# Substitutions in a nanobody against a bacterial mannose-6-phosphate isomerase

This site on a bacterial type 2 mannose-6-phosphate isomerase posed a problem of mixed chemistry. Its strands offered valines, tyrosines and backbone groups available for hydrogen bonding, while beside them lay a short acidic helix and a scattering of lysines. A binder had to cover the nonpolar parts without stripping water from charged groups for which it had no partner.

Target sequence: MPKIENKPWGTFENILDETYCKVKRIIIKPGERPSYQYHYKRSEHWIIVSGSAKVTLEGEEKEFSVGDYIYIPLKAKHRVENIGKNDLIFIEIQTGQYFGEDDIVRVSNDYV

Starting nanobody: QVQLVESGGGLVQAGGSLRLSCAASGSISSKFNIGWYRQAPGKQRELVAVILSSGIIDYADSVEGRSTISSDNAKNTVYLQLSSLKPEDTAVYYCNALKFAGEESDDDYDYWGQGTQVTVSS

A model of the two together, with the target as the first chain:
């Protein structure tokens, strides 16, 4: 359960993995961002717990700071970018029908 | 490790059709999301079409209604049929396979082909 997954942009760790909910801690290095992506079978609820984020949701960009909440609906294209000088850390709560890592469509990605 | 080889690109007149093929060096039917991306000069590589491991198929808005993605698991090959081609479809088309290894870490989850050029003349 405490396995950290390393990615070019940072890390994630599954904190809770149940049939009704998956929870991740996600850490993004300064200036980095995961792929612009969406999911068919899950929604995501994000709370920023450290750092500063720029979130793109269906093409609209907004900046977020500690304590802010972001909702990612089913099939919504989304990306988070660390716009600060320190690690961006957020908690992601997944809700929906299925939480497998294969439920992902990547629209674009910086890391090829 | 999986190797991907695209073919079927070329020069075609606007309004024409092409079928792109992506041959894989191993089975791609059960553990991969398989898709096509394209990259025009000076632009970011972007989605065209995808088949998720679940069987869900999706298309970028720019090609919806003009493209069909399909697979032949016996041949470890994925196809992209493009029709009603426009000059803005000119790009290098890349096959992508995204592998899922459960909870084990994998240093390379994405496999990419070398690409095949599609050029649509006006």
């Amino acid at each position: 359960m405490p396995k950290i997954e390393n990615k070019p942009w940072g890390t994630f760790e599954n904190i809770l993995d149940e049939t009704y909910c998956k929870v991740k801690r996600i850490i993004i290095k300064p200036g980095e961002r995961p792929s612009y992506q969406y999911h068919y079978k899950r929604s995501e609820h994000w709370i920023i717990v450290s750092g500063s984020a720029k979130v793109t949701l269906e093409g609209e960009e907004k900046e977020f700071s500690v304590g802010d909440y972001i909702y990612i609906p089913l099939k919504a294209k989304h990306r988070v970018e660390n716009i600060g000088k320190n690690d961006l850390i957020f908690i992601e709560i997944q809700t929906g029908q299925y939480f497998g890592e294969d439920d992902i469509v990547r629209v674009s990605n910086d890391y090829v | 490790q999986v190797q991907l080889v695209e073919s079927g690109g070329g020069l075609v007149q606007a309004g024409g059709s092409l079928r792109l093929s992506c041959a894989a060096s191993g089975s791609i039917s059960s553990k991969f999301n398989i898709g096509w991306y394209r990259q025009a000069p000076g632009k970011q590589r972007e989605l065209v079409a995808v088949i998720l491991s679940s069987g869900i198929i999706d298309y970028a808005d720019s090609v919806e209604g003009r493209s069909t993605i399909s697979s032949d698991n016996a041949k470890n090959t994925v196809y992209l049929q493009l029709s009603s081609l426009k000059p803005e479809d000119t790009a290098v088309y890349y096959c992508n396979a995204l592998k899922f290894a459960g909870e084990e870490s994998d240093d390379d989850y994405d496999y990419w082909g070398q690409g095949t050029q599609v050029t649509v003349s006006s």

All structures and outcomes here were computed from predicted models of the interface, and none was measured. Residues are numbered sequentially along each chain, without an antibody numbering scheme. Target residues are always labelled as such, and all others belong to the nanobody.

In the starting model, framework residues Tyr37 and Leu47 lay along the target strand containing Val105 to Val107. Among the binding loops, CDR1 met the backbone of target Asp102 and Ile104, CDR2 spanned target Tyr38, Tyr40, Asp102 and Val105, and CDR3 set Phe100 against the acidic helix. Each trial modified the best design so far, called the parent, and was compared with it.

## Trial 1: Leu52 to Val, Phe100 to Tyr

Leu52 in CDR2 rested on target Val105, and Phe100 in CDR3 lay against target Glu101, Asp102 and Ile104. With Val and Tyr in their places, the design ranked far worse, and no reliable binding pose emerged. A shorter side chain at 52 or an added hydroxyl at 100 could have disturbed the fit, but the effects could not be separated.

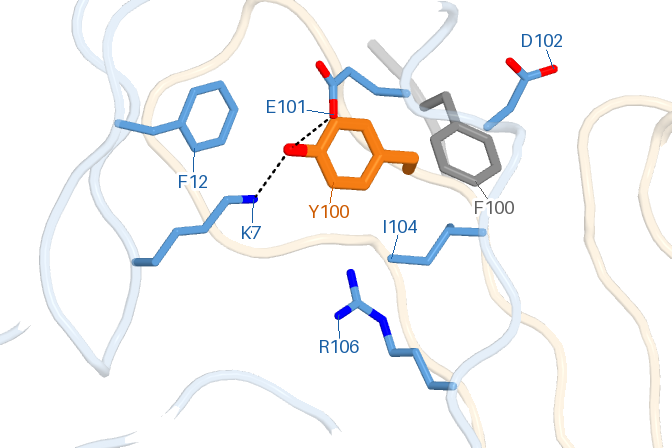
Phe100 to Tyr near target Glu101, Asp102, Ile104 and Arg106, with the old side chain in gray, the new one in orange and target residues in blue. Throughout, dashed lines are the polar contacts of just the one model drawn; the discussion ignores those that don't recur across predictions.

## Trial 2: Ile57 to Pro, Ser105 to Leu

Ile57 in CDR2, which only grazed target Tyr40, became Pro, while Ser105 in CDR3, at the fringe of target Lys3 and Glu5, became Leu. Computed binding fell sharply, and the nanobody could not be placed with confidence. Such light contacts did not explain the loss, although proline may have distorted the CDR2 backbone.

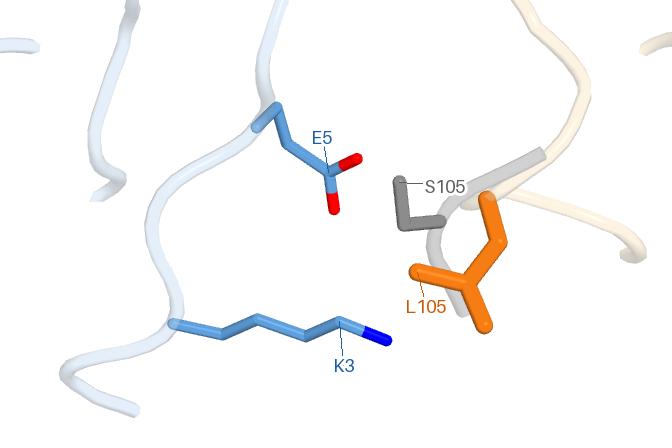
Ser105 to Leu beside target Lys3 and Glu5, with the variant laid onto the parent's pose.

## Trial 3: Ser53 to Arg, Asp107 to Pro

Arg replaced Ser53, a CDR2 residue hydrogen-bonded to target Asp102, and Pro replaced Asp107, a CDR3 residue with no steady target contact. The variant ranked better and became the parent.

Arg53 lay against target Asp102 and formed a salt bridge with it. Nearby, Leu52 gained contact with target Asp103, while Asn33 and Phe100 lost theirs with target Ile104. A positive charge facing the acidic helix was a plausible source of the gain, though Pro107 might also have helped by stiffening CDR3 or removing a negative charge.

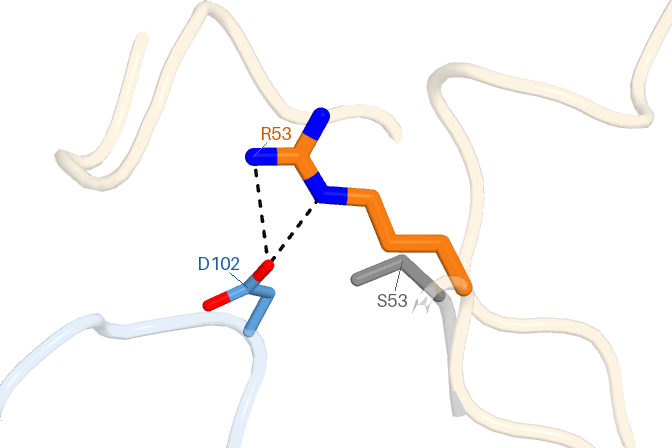
Ser53 to Arg beside target Asp102.

## Trial 4: Asn33 to Glu, Phe100 to Asn

Asn33 in CDR1 hydrogen-bonded to the backbone of target Asp102, and Phe100 covered target Glu101 and Asp102. Changing them to Glu and Asn made predicted binding much weaker, with no dependable pose. The pair brought a carboxylate toward an acidic surface and removed a broad packing ring, and either could have been costly.

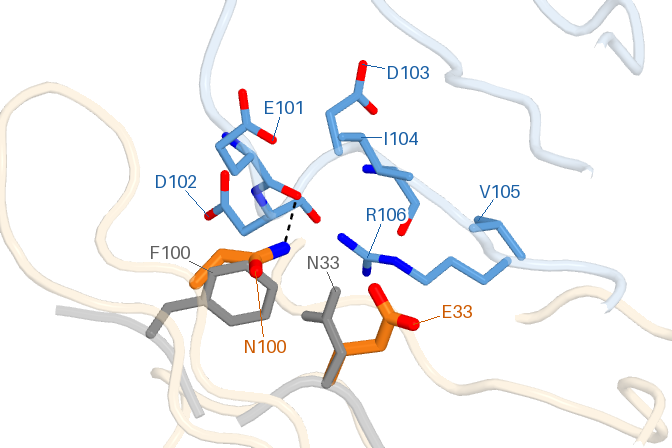
Asn33 to Glu and Phe100 to Asn along the target stretch from Glu101 to Arg106.

## Trial 5: Arg53 to Tyr, Leu98 to Tyr

Tyrosines replaced both Arg53, the salt-bridge partner of target Asp102, and Leu98, which brushed target Arg106 from CDR3. The result scored far below the parent. Tyr98 settled against target Arg106, but Tyr53 hardly reached target Asp102, and Leu52 lost contact with target Asp103. The new packing apparently could not offset the losses at the helix.

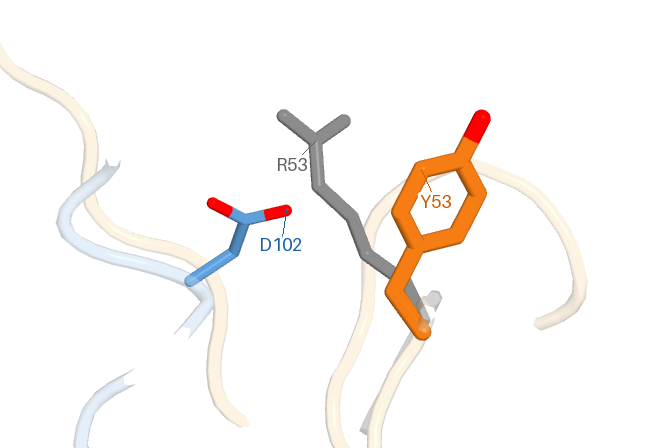
Arg53 to Tyr beside target Asp102.

## Trial 6: Arg53 to Ile

Arg53, which offered target Asp102 both packing and an opposite charge, was changed alone to Ile. Computed binding went down. Ile53 still lay against the aspartate but could form no salt bridge, suggesting that arginine's charged end contributed something that packing alone did not.

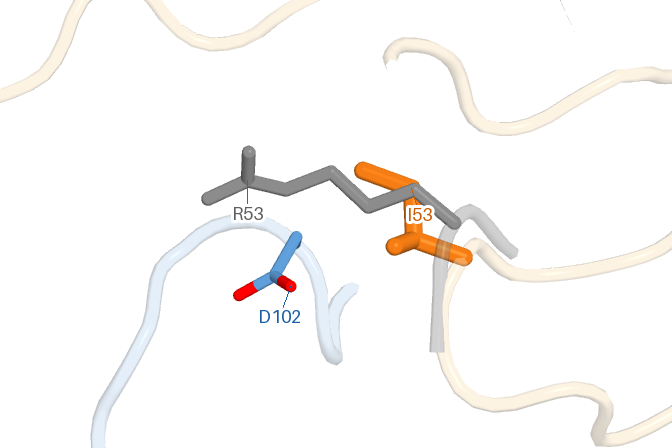
Arg53 to Ile beside target Asp102.

## Trial 7: Asp108 to Glu, Asp110 to Asn

In CDR3, Asp108 formed a salt bridge with target Lys7, whereas Asp110 had no lasting target contact. Their replacement by Glu and Asn was computed to be favorable, and both were carried forward.

Neither new residue touched the target steadily. Instead, Asp106 took up the salt bridge with target Lys7, while also coming close to the like charge of target Glu101. The benefit may have come from a rearranged, less negative loop, but it could not be assigned to either substitution.

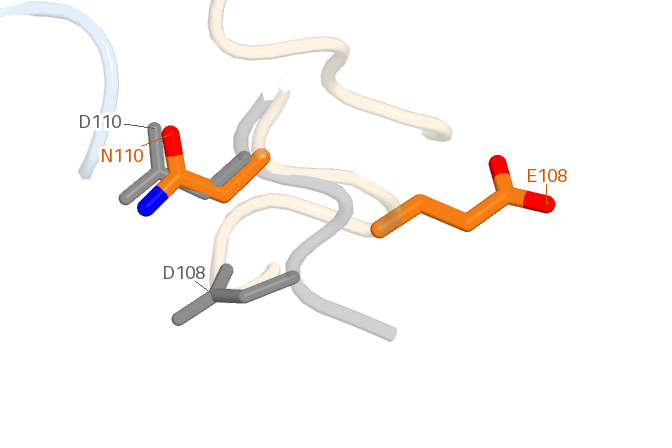
Asp108 to Glu and Asp110 to Asn, with the old binder laid onto the new pose and no target residue near enough to draw.

## Trial 8: Arg53 to Tyr, Phe100 to Tyr

Arg53 paired with target Asp102, and Phe100 leaned on target Glu101 and Asp102. With Tyr at both positions, predicted binding was much weaker.

Tyr100 kept the ring's contacts and added a hydrogen bond to target Arg106, but Tyr53 only skimmed target Asp102. Glu103 also lost its backbone hydrogen bond to target Glu101, and Glu104 its salt bridge to target Lys22. Losing arginine probably mattered, given trial 6, though Tyr100 may have shared the blame.

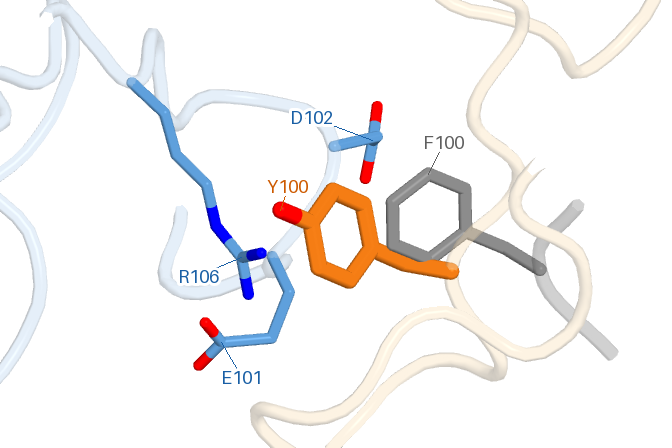
Phe100 to Tyr among target Glu101, Asp102 and Arg106.

## Trial 9: Ser54 to Gln

Ser54 in CDR2, in marginal contact with target Lys41, was lengthened to Gln. The design ranked worse. Gln54 nevertheless hydrogen-bonded to target Lys41, Tyr98 and Asp102 and lay against that tyrosine, so the contacts did not explain the result. Immobilizing and dehydrating a flexible polar side chain may have cost more than those bonds returned.

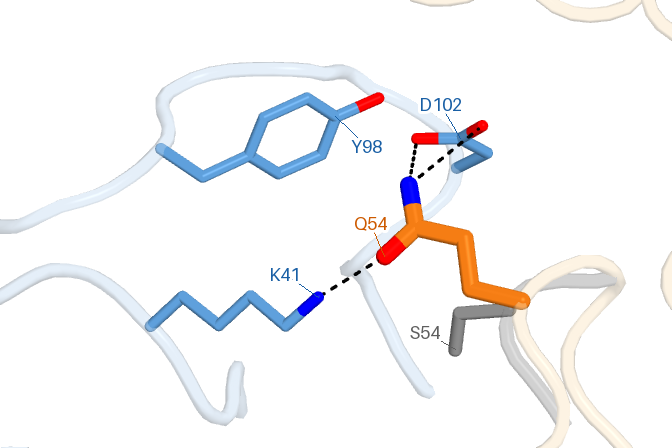
Ser54 to Gln among target Lys41, Tyr98 and Asp102.

## Trial 10: Ser54 to Trp, Asp58 to Trp

Ser54 sat at the edge of target Lys41, and Asp58, also in CDR2, hydrogen-bonded to target Tyr38 and Tyr40. Making both Trp was computed to be strongly unfavorable. The nanobody took a different pose, with Trp54 near target Pro73 and Lys75 and Trp58 on a patch including target Val55, Leu57 and Phe64. The original interface probably could not accommodate one or both indole rings.

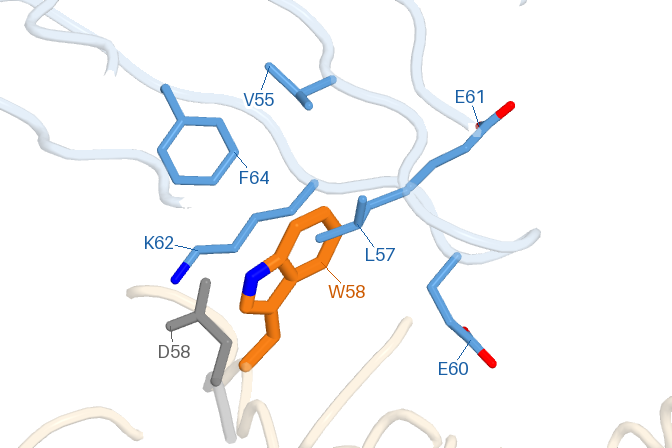
Asp58 to Trp near target Val55, Leu57 and Phe64, with the old binder laid onto the new pose.

## Trial 11: Phe100 to Arg

Phe100, whose ring rested on target Glu101 and Asp102, was changed alone to Arg. Computed binding dropped steeply.

Arg100 formed a salt bridge with target Glu101, but gave up contact with target Asp102 and approached the positive charges of target Lys7 and Arg106. The backbone bond between Glu103 and target Glu101 also disappeared. Unlike position 53, this position evidently faced mixed charges, which a neutral ring seemed to suit better.

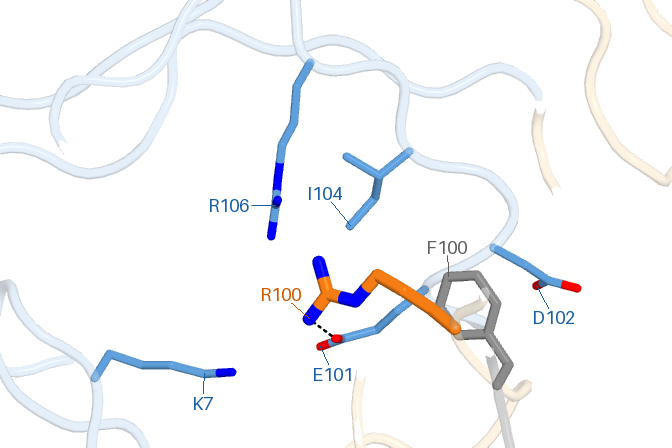
Phe100 to Arg among target Lys7, Glu101, Asp102, Ile104 and Arg106.

## Trial 12: Asp58 to Ser

Asp58 hydrogen-bonded to target Tyr38 and Tyr40 but packed only against the latter. With Ser there, the design scored above the parent and replaced it.

Ser58 retained the hydrogen bonds and nestled against both tyrosines, although Leu52 lost contact with target Tyr40. A small neutral hydroxyl probably served the same partners at a lower dehydration cost than a carboxylate, while allowing a closer fit.

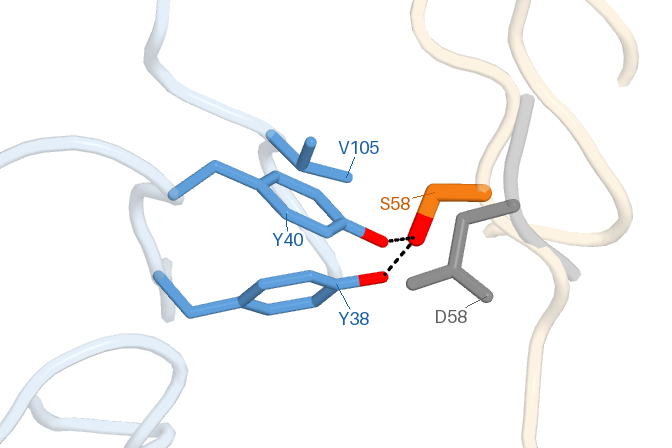
Asp58 to Ser near target Tyr38, Tyr40 and Val105.

## Trial 13: Leu52 to Phe, Ile56 to Val

In CDR2, Leu52 contacted target Asp103 and Val105, and Ile56 lay on target Tyr40. Enlarging the first to Phe and trimming the second to Val gave a design that ranked far worse and had no trustworthy pose. Both positions stayed hydrophobic, so shape was the likely problem, through crowding at 52, lost packing at 56 or both.

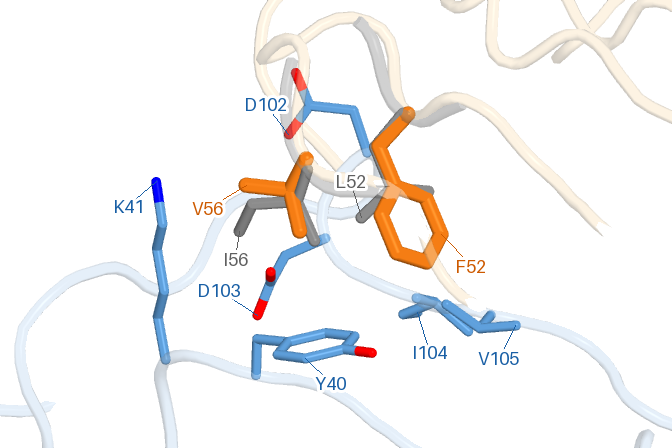
Leu52 to Phe and Ile56 to Val near target Tyr40, Asp103 and Val105, with the variant laid onto the parent's pose.

## Trial 14: Ile34 to Met

Ile34 in CDR1, which made no steady contact with the target, became Met. Predicted binding was essentially unchanged, and the parent was retained. Met34 also stayed clear of the target, consistent with a tolerated exchange of nonpolar residues outside the interface.

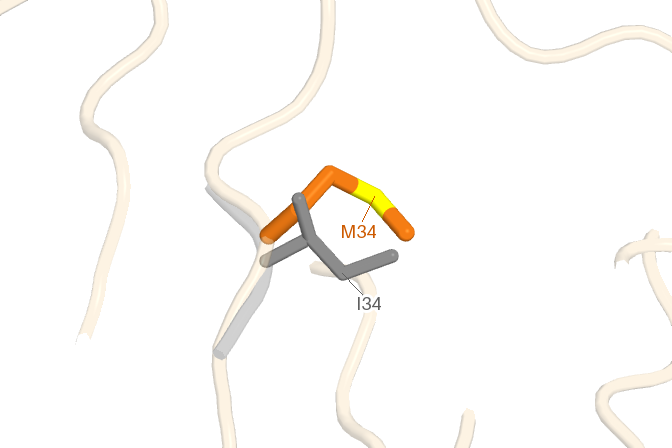
Ile34 to Met, with no target residue close enough to be drawn.

## Trial 15: Phe100 to Lys, Glu104 to Asp

Lys replaced Phe100 against target Glu101 and Asp102. Asp replaced Glu104, a CDR3 residue that paired with target Lys22 near the like charge of target Asp17. Together they scored far below the parent.

The pose shifted, and Arg53 lost its packing against target Asp102. Lys100 bridged to target Glu101 but sat near target Arg106. Asp104 kept the salt bridge and reached target Phe12 and Asn14, but neared the negative charge of target Glu101. The resemblance to trial 11 suggested that exchanging the ring for a cation was again costly.

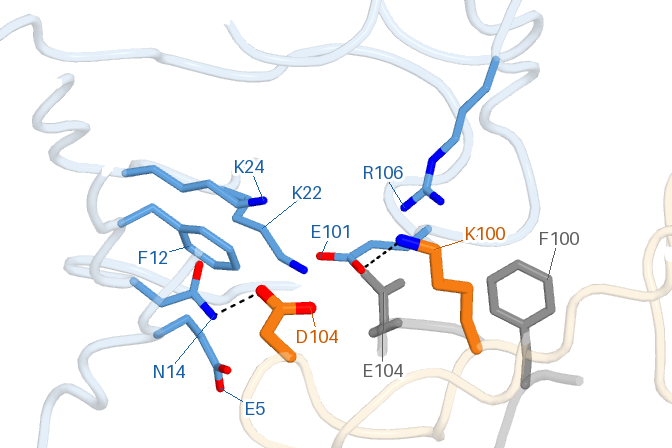
Phe100 to Lys and Glu104 to Asp near target Phe12, Asn14, Lys22, Glu101 and Arg106, with the old binder laid onto the new pose.

## Trial 16: Asn33 to Gly, Arg53 to Ser

Asn33 held the backbone of target Asp102, and Arg53 held its side chain. Cutting them back to Gly and Ser weakened predicted binding greatly and left the pose uncertain. Serine at 53 had been compatible with a defined pose in the starting design, so the missing amide or added flexibility at 33 may have compounded the loss of the salt bridge.

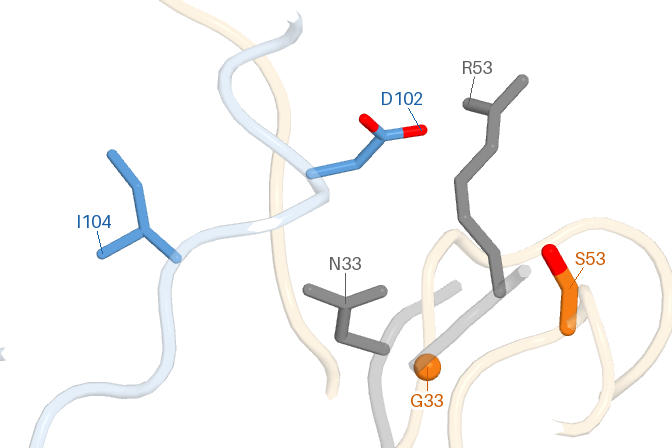
Asn33 to Gly and Arg53 to Ser near target Asp102 and Ile104, with the variant laid onto the parent's pose.

## Trial 17: Val50 to Ile, Asn110 to Asp

Val50 in CDR2, which touched target Val105, became Ile, and Asn110, without a steady target partner, reverted to Asp. The variant ranked about level with the parent and was not kept. Ile50 made the same contact and Asp110 made none. Either both substitutions mattered little or their effects offset each other.

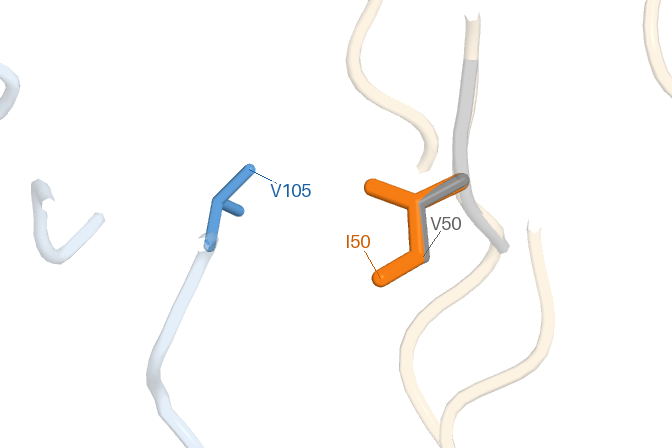
Val50 to Ile beside target Val105.

## Trial 18: Ile56 to Pro, Ser58 to Asp

Ile56, resting on target Tyr40, became Pro, while Ser58, bonded to target Tyr38 and Tyr40, returned to Asp. The combination was computed to be highly unfavorable.

Pro56 still touched target Tyr40 and Asp58 kept the hydrogen bonds, but position 58 no longer packed against target Tyr38, nor Leu47 against target Val105. Undoing trial 12 likely explained part of the decline, and proline's backbone constraint may have added to it.

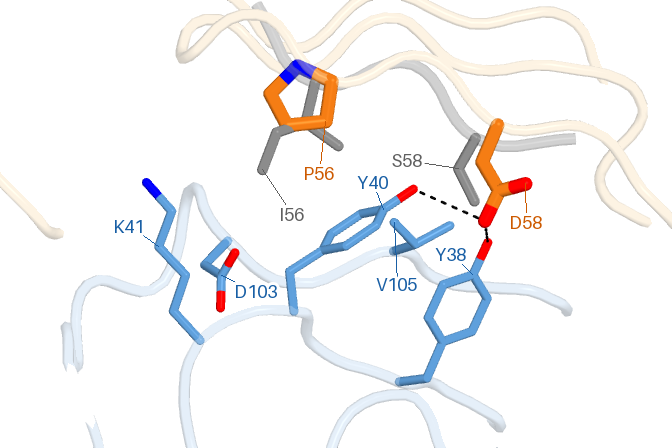
Ile56 to Pro and Ser58 to Asp near target Tyr38, Tyr40 and Val105.

## Trial 19: Val50 to Ile, Glu104 to Asp

Val50 lay against target Val105, and Glu104 formed a salt bridge with target Lys22. With Ile and Asp in their places, computed binding stayed about the same, and the parent stood. Ile50 preserved the packing, while Asp104 lost the bridge and remained near target Asp17. That bridge therefore seemed dispensable, unless Ile50 compensated, which also pointed toward Lys100 as the main liability in trial 15.

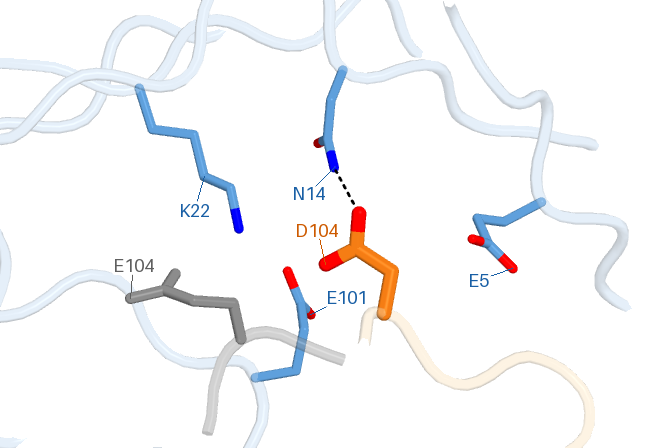
Glu104 to Asp near target Glu5, Asn14, Lys22 and Glu101, with the old binder laid onto the new pose.

## The resulting design

The best design was the one from trial 12, carrying Ser53 to Arg, Asp58 to Ser, Asp107 to Pro, Asp108 to Glu and Asp110 to Asn. It ranked far better than the start, and its interface was predicted with confidence.

Final nanobody: QVQLVESGGGLVQAGGSLRLSCAASGSISSKFNIGWYRQAPGKQRELVAVILRSGIISYADSVEGRSTISSDNAKNTVYLQLSSLKPEDTAVYYCNALKFAGEESDPEYNYWGQGTQVTVSS

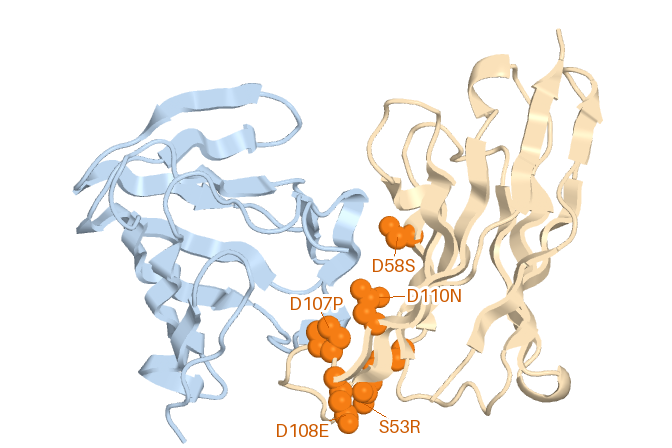
The whole final complex, with the target in pale blue, the nanobody in pale orange and side chains that differ from the start as orange spheres.

## What this target wants from a binder

The predictions favored a binder that followed the target strand and gripped the adjacent acidic helix. Tyr37 and Leu47 hydrogen-bonded to the backbone of target Arg106 and Val107, respectively, although neither was varied. Aliphatic side chains at 47, 50 and 52 covered target Val105, and Ile56 covered target Tyr40. Position 50 appeared to accept Val or Ile, whereas every paired substitution involving Leu52 or Ile56 ranked far worse.

Single substitutions gave the clearest preferences. Position 53 favored positively charged Arg facing target Asp102, and position 58 favored small, neutral Ser against target Tyr38 and Tyr40. Position 100 favored the Phe ring over a cation, probably because target Lys7 and Arg106 lay nearby. Paired substitutions gave more tentative support to keeping Asn33 on the backbone of target Asp102 and to a less acidic CDR3.

The predictions disfavored Gln at 54 and, in combinations, tryptophans at 54 and 58 and proline at 56 or 57. Extra hydrogen bonds or salt bridges did not by themselves improve computed binding, which appeared to depend on each side chain suiting the space and all the charges around it.